The starting design is a 122-residue nanobody (VHH) modelled against a predicted proline hydroxylase from Neisseria, where it lies across several strands and their neighbouring loops. All structures and binding effects described here are inferred by computation, not observed in experiments.

Target sequence, possibly one domain of the protein: MKINTNNIQCNKIPFPHAFSKNFLDGQQAKDILEWLEIAPWHLTVTDFYSQYEFLLDIQNVPKNLQFLISDETKQRLKNLMENLFSCRLKDTVEIVAHRLLDNQIIKIHNDYIEEADFEAESHRLLIQLNHGWSADNGGYLMIFNSKNPQDIANIILPEHRSMFAFEISKESHHAVSKIYSGCRYTLIFNFYRII

Starting nanobody: EVQLVESGGGLVQPGGSLTLSCAASGSTSRPRLMAWYRQAPGKKRELVAGIKAQGLIKYMDSVKGRFTISRDNAKNSVYLQMNSLRAEDTAVYYCAALELGRRVITQENFYWGQGTLVTVSS

A model of the two together, with the target as the first chain:
């Protein structure tokens, strides 16, 4: 995976997160987006969203895009996340694709699990694949100072090739605003803290 | 809708072995997590072992070293190899699967099988 790490903006407030424009190589982003337009999407409905998604694995990723699930890519992104958040992460990386269509929304949530039978994700890295996306499309990534949806800290356009990464916590309140037009695609890399 | 079908339960002597199998069907997506839970009479349902699609595994302490969970992602199937069985392993064993889109891993979000009885008795 070809990535640009020179212009990453890191913030600790309202929760630890990082953002970058032009993070993913333009040709790789184009090739991935072309695949995502014909990918094997599955609709998932929960209390706070309805969206299309699938897990990336060797069976569903095209041969020319297999670098996405390679150990090299996983290790490189793990090392970047460890540096950005000053933490240690497991080698396991779960890679999921998301698609939001017209009128779909993700309500405010934090992804935090206080108690679980299983180890929860501790960190996420998102890559946006939205060629030509503008303000009129909607689908902003919204960051909040609290669980109150009126307490907006920042609003981020899901620009093509951009990256957003964060630490999952009780404070990591975020949402996706309503999609007015277009298909909003995101690759999500999930990481697990070593305790 | 996901359907889970368990098999491989039965009666076995202490020190014996069984292999439980579970297949997920009715969905085109690969389950994010597949797991085995068990419930003995008068006890709450408890995690025995779980495995994520990327191979991350967890065992409850009392079965660690005796039980082995494995997963065949192509078949959406999970297996539990149970060795050195003890009377306290007697329970109904339930297959569980978490759909990919469930970000929160709680039992409320699982699909459940009907269960298969394992009896360890001399």
């Amino acid at each position: 995976m070809k990535i640009n790490t020179n212009n990453i903006q890191c913030n600790k407030i309202p929760f630890p997160h990082a953002f970058s424009k032009n993070f993913l190589d333009g040709q790789q982003a184009k090739d991935i987006l072309e695949w995502l337009e014909i990918a094997p999407w599955h609709l998932t409905v929960t209390d706070f969203y309805s969206q299309y998604e699938f897990l990336l694995d060797i069976q569903n990723v095209p041969k020319n895009l297999q670098f996405l699930i390679s150990d090299e890519t996983k290790q490189r992104l793990k090392n970047l996340m460890e540096n950005l958040f000053s933490c240690r992460l497991k080698d396991t990386v779960e890679i999921v694709a998301h698609r939001l269509l017209d009128n779909q929304i993700i309500k405010i949530h934090n992804d935090y699990i206080e108690e679980a039978d299983f180890e929860a994700e501790s960190h996420r890295l998102l890559i946006q694949l939205n060629h030509g996306w503008s303000a009129d499309n909607g689908g902003y990534l919204m960051i909040f100072n609290s669980k109150n949806p009126q307490d907006i800290a920042n609003i981020i356009l899901p620009e093509h090739r951009s990256m957003f990464a964060f630490e999952i916590s009780k404070e990591s309140h975020h949402a996706v605003s309503k999609i007015y037009s277009g298909c909003r695609y995101t690759l999500i890399f999930n990481f697990y803290r070593i305790i | 809708e996901v359907q889970l079908v368990e098999s491989g339960g039965g009666l076995v002597q202490p020190g014996g072995s069984l292999t439980l199998s579970c297949a997920a069907s009715g969905s085109t997506s690969r389950p994010r997590l597949m797991a085995w839970y068990r419930q003995a009479p008068g006890k709450k349902r408890e995690l025995v072992a779980g495995i994520k699609a990327q191979g991350l595994i967890k065992y409850m302490d009392s079965v660690k070293g005796r039980f082995t969970i494995s997963r065949d992602n192509a078949k959406n199937s999970v297996y539990l190899q149970m060795n050195s069985l003890r009377a306290e392993d007697t329970a109904v064993y339930y297959c569980a699967a978490l759909e990919l889109g469930r970000r929160v891993i709680t039992q409320e979000n699982f699909y459940w099988g009907q269960g298969t009885l394992v009896t360890v008795s001399s």

Numbering is sequential along each chain and follows no antibody scheme. In CDR1, R30 forms a salt bridge with target D57, and R32 pairs with target E94 and E121. In CDR2, K52 and L56 meet target Y192. In CDR3, L100 rests against target E53, F54, L55 and V96, while R103 pairs with target D111. Binder L33, Y37, L47, K58 and I105 gather around the target loop carrying D117 and F118. This design is the first running best, and each variant is built on the running best of the moment.

## Variant 1: S29T and L100V

Together, S29T in CDR1 and L100V in CDR3 are predicted to destabilize the complex. Beforehand, binder S29 touches target H42 and binder L100 covers a patch on the target strands. The variant cannot be placed reliably, so its contacts are unknown. The shorter valine may fall short of that patch, but the mutations are not separated, and neither is kept.

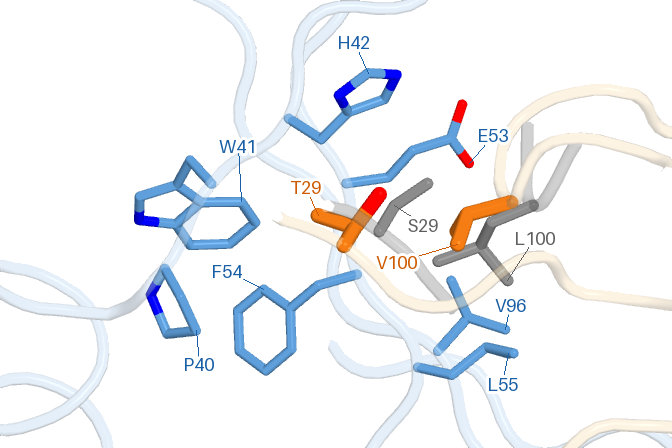
L100V and S29T near target H42, E53, F54, L55 and V96, with old side chains in gray, new ones in orange and target residues in blue. In every panel, a dashed line is a polar contact in that particular model; some don't hold up in repeat predictions, and the text doesn't count them.

## Variant 2: A35L

Swapping in A35L in CDR1 is expected to weaken binding. The alanine only grazes target F118, and the leucine variant has no dependable binding geometry. There may be too little room for a larger side chain, and alanine stays.

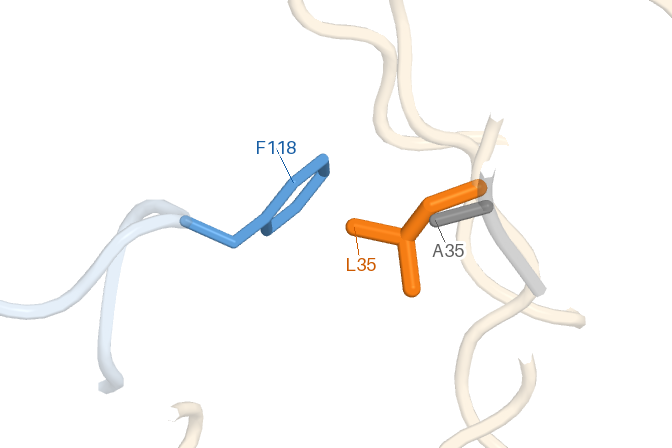
A35L beside target F118.

## Variant 3: G101K and I105G

Next to the running best, the variant with G101K and I105G in CDR3 is predicted to bind far worse. The backbone of binder G101 originally hydrogen-bonds to target Y49 and E53, and binder I105 leans on target F118. No trustworthy arrangement emerges after the change. Lysine may restrict a turn that glycine allows, while I105G removes a hydrophobic side chain. Either could be responsible, and both are dropped.

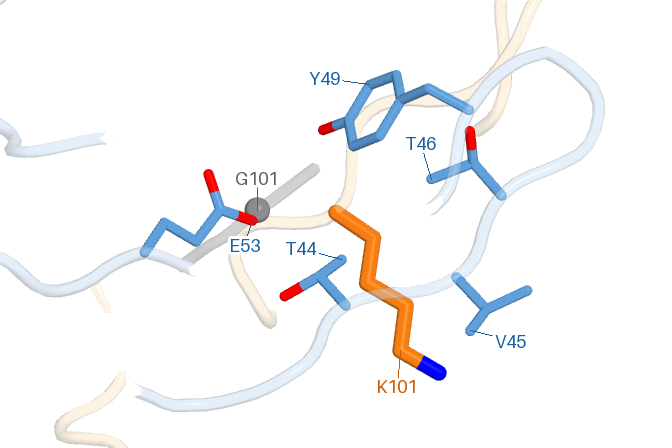
G101K, with the variant laid onto the earlier design's pose, near target T44, T46, Y49 and E53.

## Variant 4: L100F

The computed outcome of L100F in CDR3 is a less stable complex. Leucine fits against target E53, F54, L55 and V96, whereas the placement of the phenylalanine variant is uncertain. Both residues are hydrophobic, so the patch probably selects for size and shape, which would also fit the variant containing L100V. Leucine is retained.

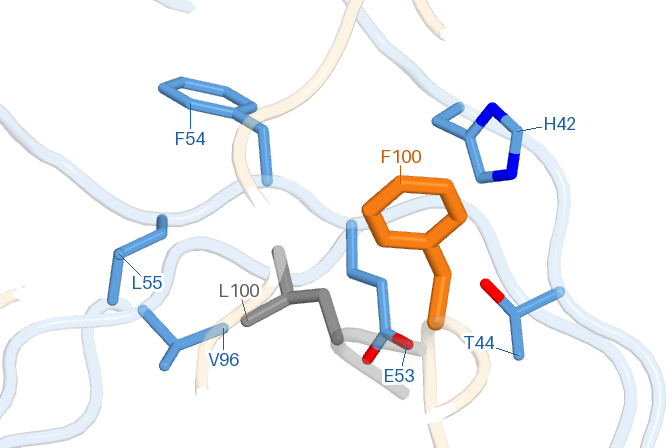
L100F among target H42, T44, E53, F54, L55 and V96.

## Variant 5: I105Y

Introducing I105Y in CDR3 is predicted to make the nanobody a stronger binder. Isoleucine contacts target F118; tyrosine keeps that contact, reaches target I113 and hydrogen-bonds to target E121. A ring tipped with a hydroxyl plausibly suits a loop that mixes hydrophobic and acidic residues. This variant becomes the running best.

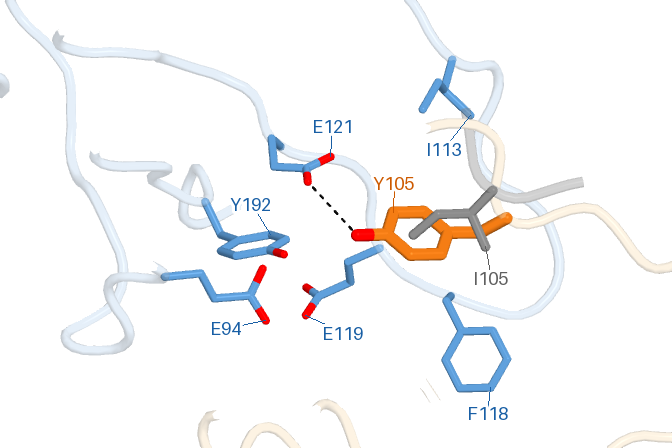
I105Y with target I113, F118, E119 and E121.

## Variant 6: S29K

Compared with the running best, the S29K variant binds about equally well in the model. Like serine, the CDR1 lysine lies against target H42, and it adds a hydrogen bond to the backbone of target L43. Elsewhere, binder Y105 loses its bond to target E121. The changes may offset each other, and the mutation is not kept.

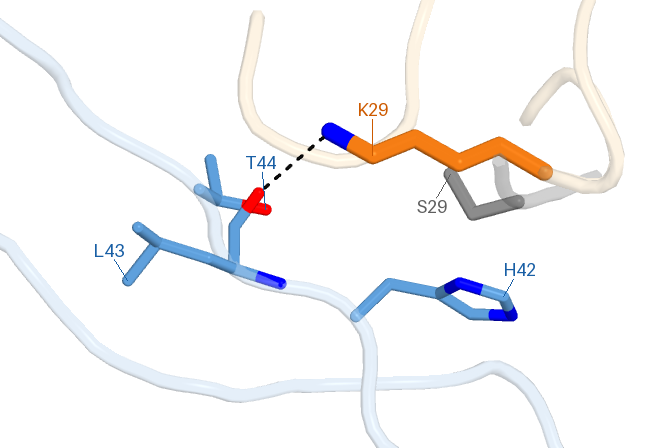
S29K beside target H42, L43 and T44.

## Variant 7: Q54A

Q54A in CDR2 is predicted to stabilize the complex. Glutamine hydrogen-bonds to the backbone of target L56 and I95 and rests on target E94, whereas alanine keeps only the E94 contact. Target E121 meanwhile gains a salt bridge with binder R103 and loses its hydrogen bond with binder Y105. A small side chain may let the surrounding loops settle more comfortably, outweighing the lost bonds. Q54A is carried forward.

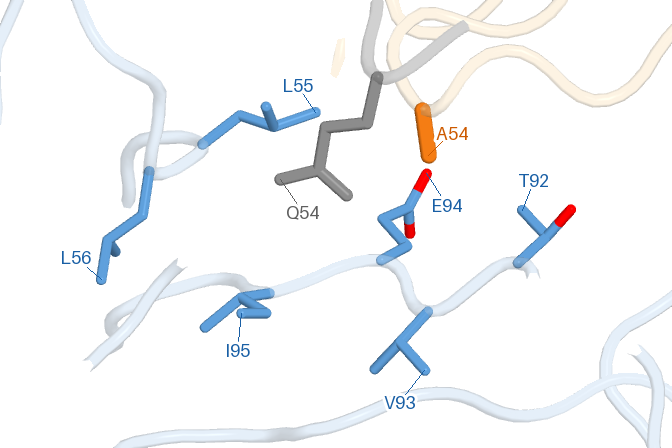
Q54A near target L56, T92, V93, E94 and I95.

## Variant 8: A53S and F110W

Swapping in A53S in CDR2 and F110W in CDR3 is expected to leave a weaker binder. Alanine skims target L55, and serine skims both L55 and E94. Tryptophan makes fuller contact with target F118 than phenylalanine does, but binder Y37 and L47 stop packing against target D117, and binder R103 loses its bridge to target E121. The larger ring may displace this target loop, although the serine could also contribute. Neither is retained.

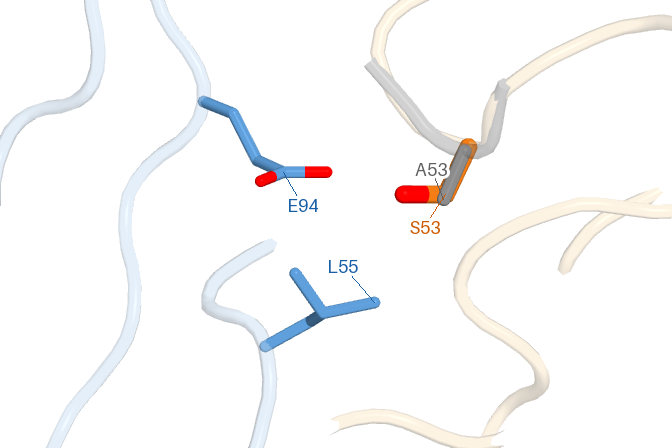
A53S beside target L55 and E94.

## Variant 9: R30I and L33I

Against the running best, the variant with R30I and L33I in CDR1 is predicted to bind better. Binder position 30 trades a salt bridge with target D57 for packing against target L55 and D57, and framework N73 gains a hydrogen bond to that aspartate. Binder I33 touches target F118 as leucine does.

Binder R32 now lies against target E94 but also approaches the like-charged target R124. Binder K58 leaves target F118, and the bridge from binder R103 to target E121 is lost. Hydrophobic cover for target L55 may be worth more than the old ion pair, though neither mutation is tested alone. Both enter the running best.

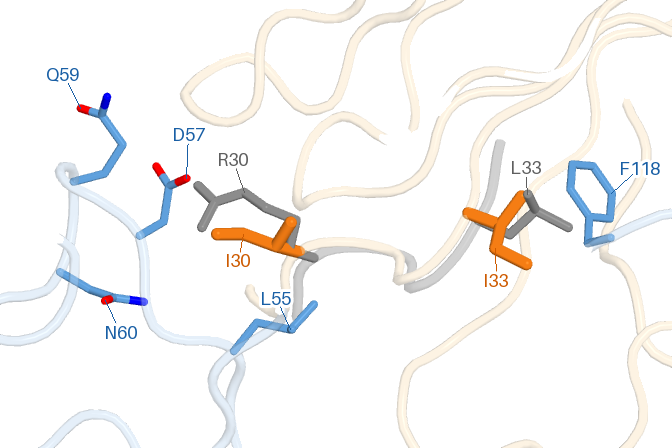
R30I and L33I with target L55, D57, Q59, N60 and F118.

## Variant 10: I30V and A53G

The modelled effect of I30V in CDR1 with A53G in CDR2 is a much less stable complex. Valine scarcely reaches target L55 and D57, where isoleucine sits closely. Glycine exchanges alanine's faint contact with target L55 for a backbone hydrogen bond to target E94, while binder R32 and A54 lose their packing on that glutamate. New contacts, including a salt bridge from binder K52 to target E121, apparently cannot make up for looser packing or a more flexible CDR2. The pair is discarded.

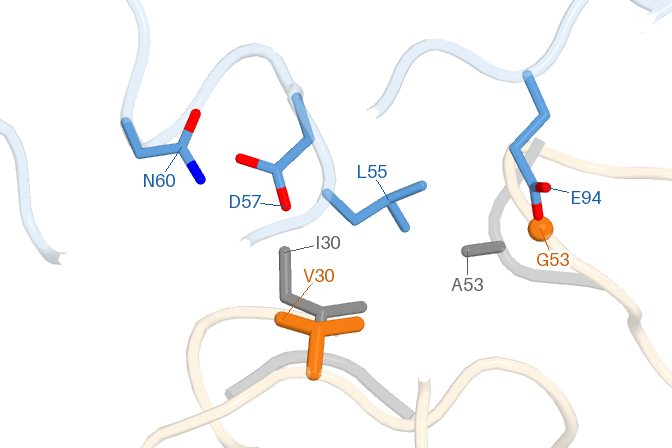
I30V and A53G near target L55, D57, N60 and E94.

## Variant 11: S29N

With S29N swapped into CDR1, the nanobody is expected to be about as good a binder. Asparagine preserves serine's contact with target H42 and extends to target F54. As with lysine here, the extra reach seems to count for little, and serine stays.

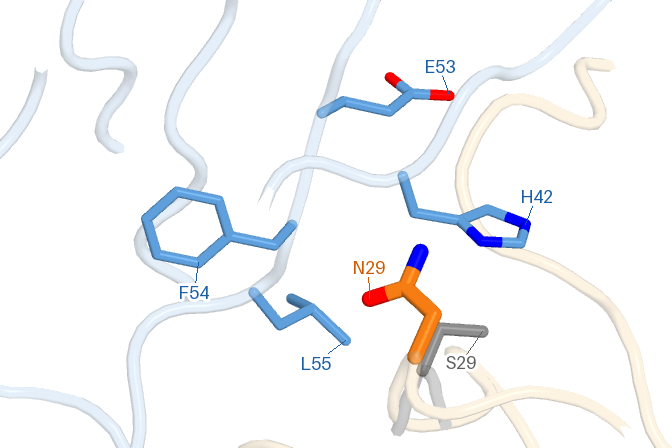
S29N alongside target H42, E53, F54 and L55.

## Variant 12: K58R

Next to the running best, the K58R variant has about the same predicted affinity. In CDR2, arginine keeps lysine's hydrogen bond to the backbone of target D117 but no longer packs against that residue. Either long, positive donor appears adequate beside this acidic loop. Lysine is retained.

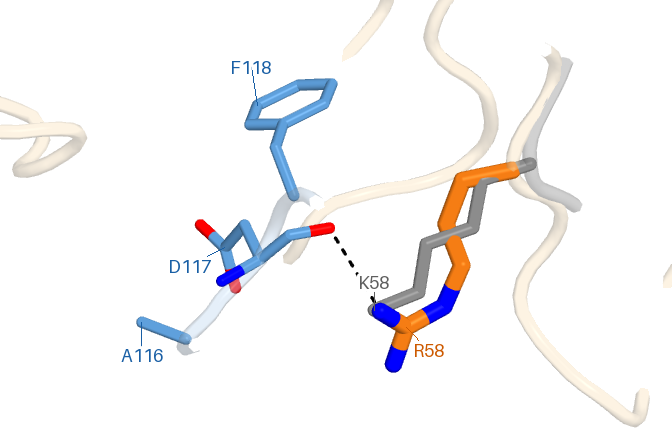
K58R beside target A116, D117 and F118.

## Variant 13: P31F

P31F in CDR1 leaves the computed stability of the complex essentially unchanged. Proline only brushes target L55, and phenylalanine finds no consistent partner, although binder G101 gains a backbone hydrogen bond to target E53. The position probably lies outside the working interface, and the mutation is not carried forward.

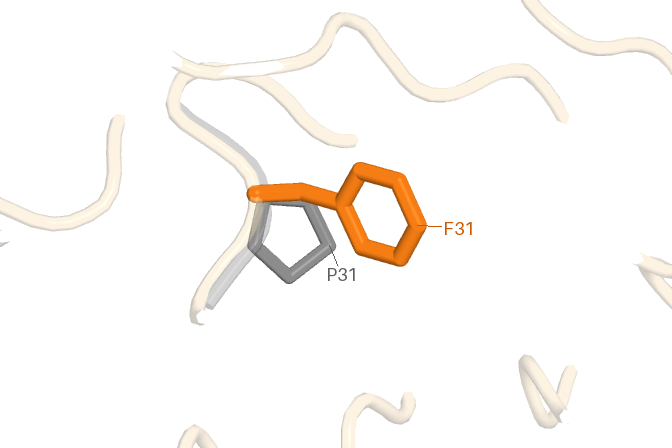
P31F, with no target residue close enough to be drawn.

## Variant 14: L56Y and G101E

Introducing L56Y in CDR2 and G101E in CDR3 is predicted to give a far weaker binder. Leucine rests on target E119 and Y192; tyrosine leaves Y192, touches target T92 and hydrogen-bonds to E119. At binder position 101, a backbone bond to target Y49 gives way to contact with target T46.

Binder R103 and Y105 form new backbone bonds with target E114, while binder S29, I30 and R32 lose packing on target H42, D57 and E94, respectively. This suggests a shift of the whole nanobody. Both variants that replace G101 fare badly, but each carries another mutation, so the glycine's role remains an inference. The running best stands.

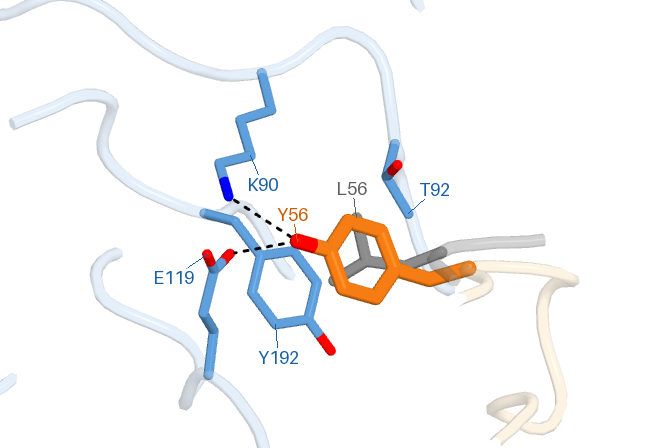
L56Y near target K90, T92, E119 and Y192.

## Variant 15: K52Y and V104K

Relative to the running best, the variant with K52Y in CDR2 and V104K in CDR3 is computed to bind better. Tyrosine keeps lysine's bond to the backbone of target E119 and its packing on target Y192, gives up the hydrogen bond to Y192, and adds contact with target F118. Binder R32 also no longer sits near target R124. Neither residue at binder position 104 touches the target consistently. Aromatic packing is a plausible explanation, but K104 could help through its charge or the loop's shape. Both mutations are kept.

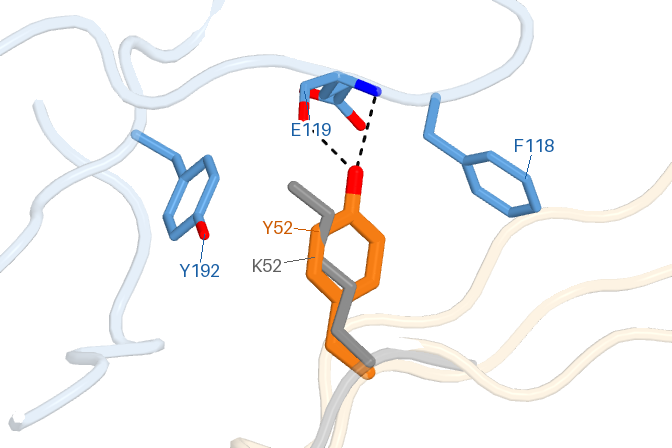
K52Y with target F118, E119 and Y192.

## Variant 16: R32K

R32K in CDR1 is predicted to leave the complex about as stable. Lysine reproduces arginine's packing on target E94 and its salt bridges with target E94 and E121, so positive charge seems to matter more than which residue supplies it. Nearby, target L55 gains contact with binder A53 and loses it with binder I30. Arginine stays.

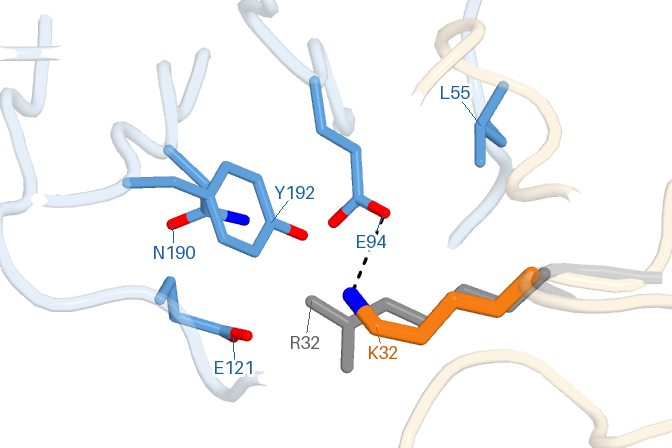
R32K among target L55, E94, E121, N190 and Y192.

## The resulting design

Variant 15 is the best overall, with this sequence: EVQLVESGGGLVQPGGSLTLSCAASGSTSIPRIMAWYRQAPGKKRELVAGIYAAGLIKYMDSVKGRFTISRDNAKNSVYLQMNSLRAEDTAVYYCAALELGRRKYTQENFYWGQGTLVTVSS

It carries R30I, L33I, K52Y, Q54A, V104K and I105Y. Its interface is modelled with confidence, and it is predicted to bind far better than the starting design.

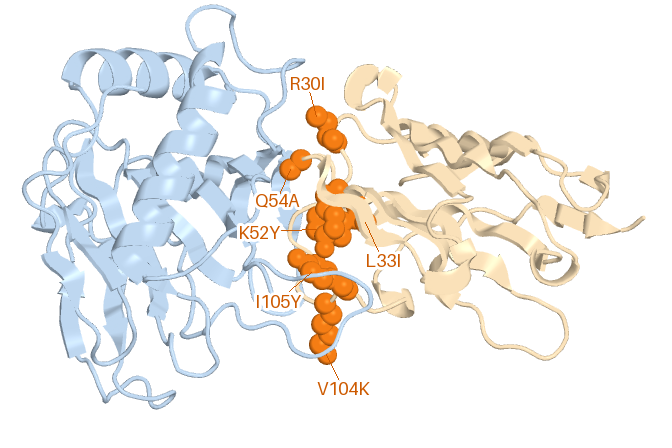
The whole final complex, with the target in pale blue, the binder in pale orange and side chains that differ from the start as orange spheres.

The predictions favor a binder that surrounds target F118 with hydrophobic and aromatic side chains, here I33, L47, Y52, Y105 and F110. Tyrosine at 105 has the most direct support. On the target strands, they favor leucine at binder position 100, a small alanine at 54 against target E94 and, judging from paired mutations, isoleucine at 30 against target L55. The acidic surface is met by a positive residue at binder position 32, by R103 at target D111, and by hydrogen bonds from Y37 and K58 to target D117 and from N73 to target D57.

Binder positions 29 and 31 tolerate some variation, and 32 and 58 accept either lysine or arginine. The predictions disfavor the extra bulk of leucine at 35 or phenylalanine at 100. With less certainty, because the mutations come in pairs, they also argue against replacing binder G101 or A53, shortening I30 or L100, removing the side chain at 105, and enlarging L56 or F110.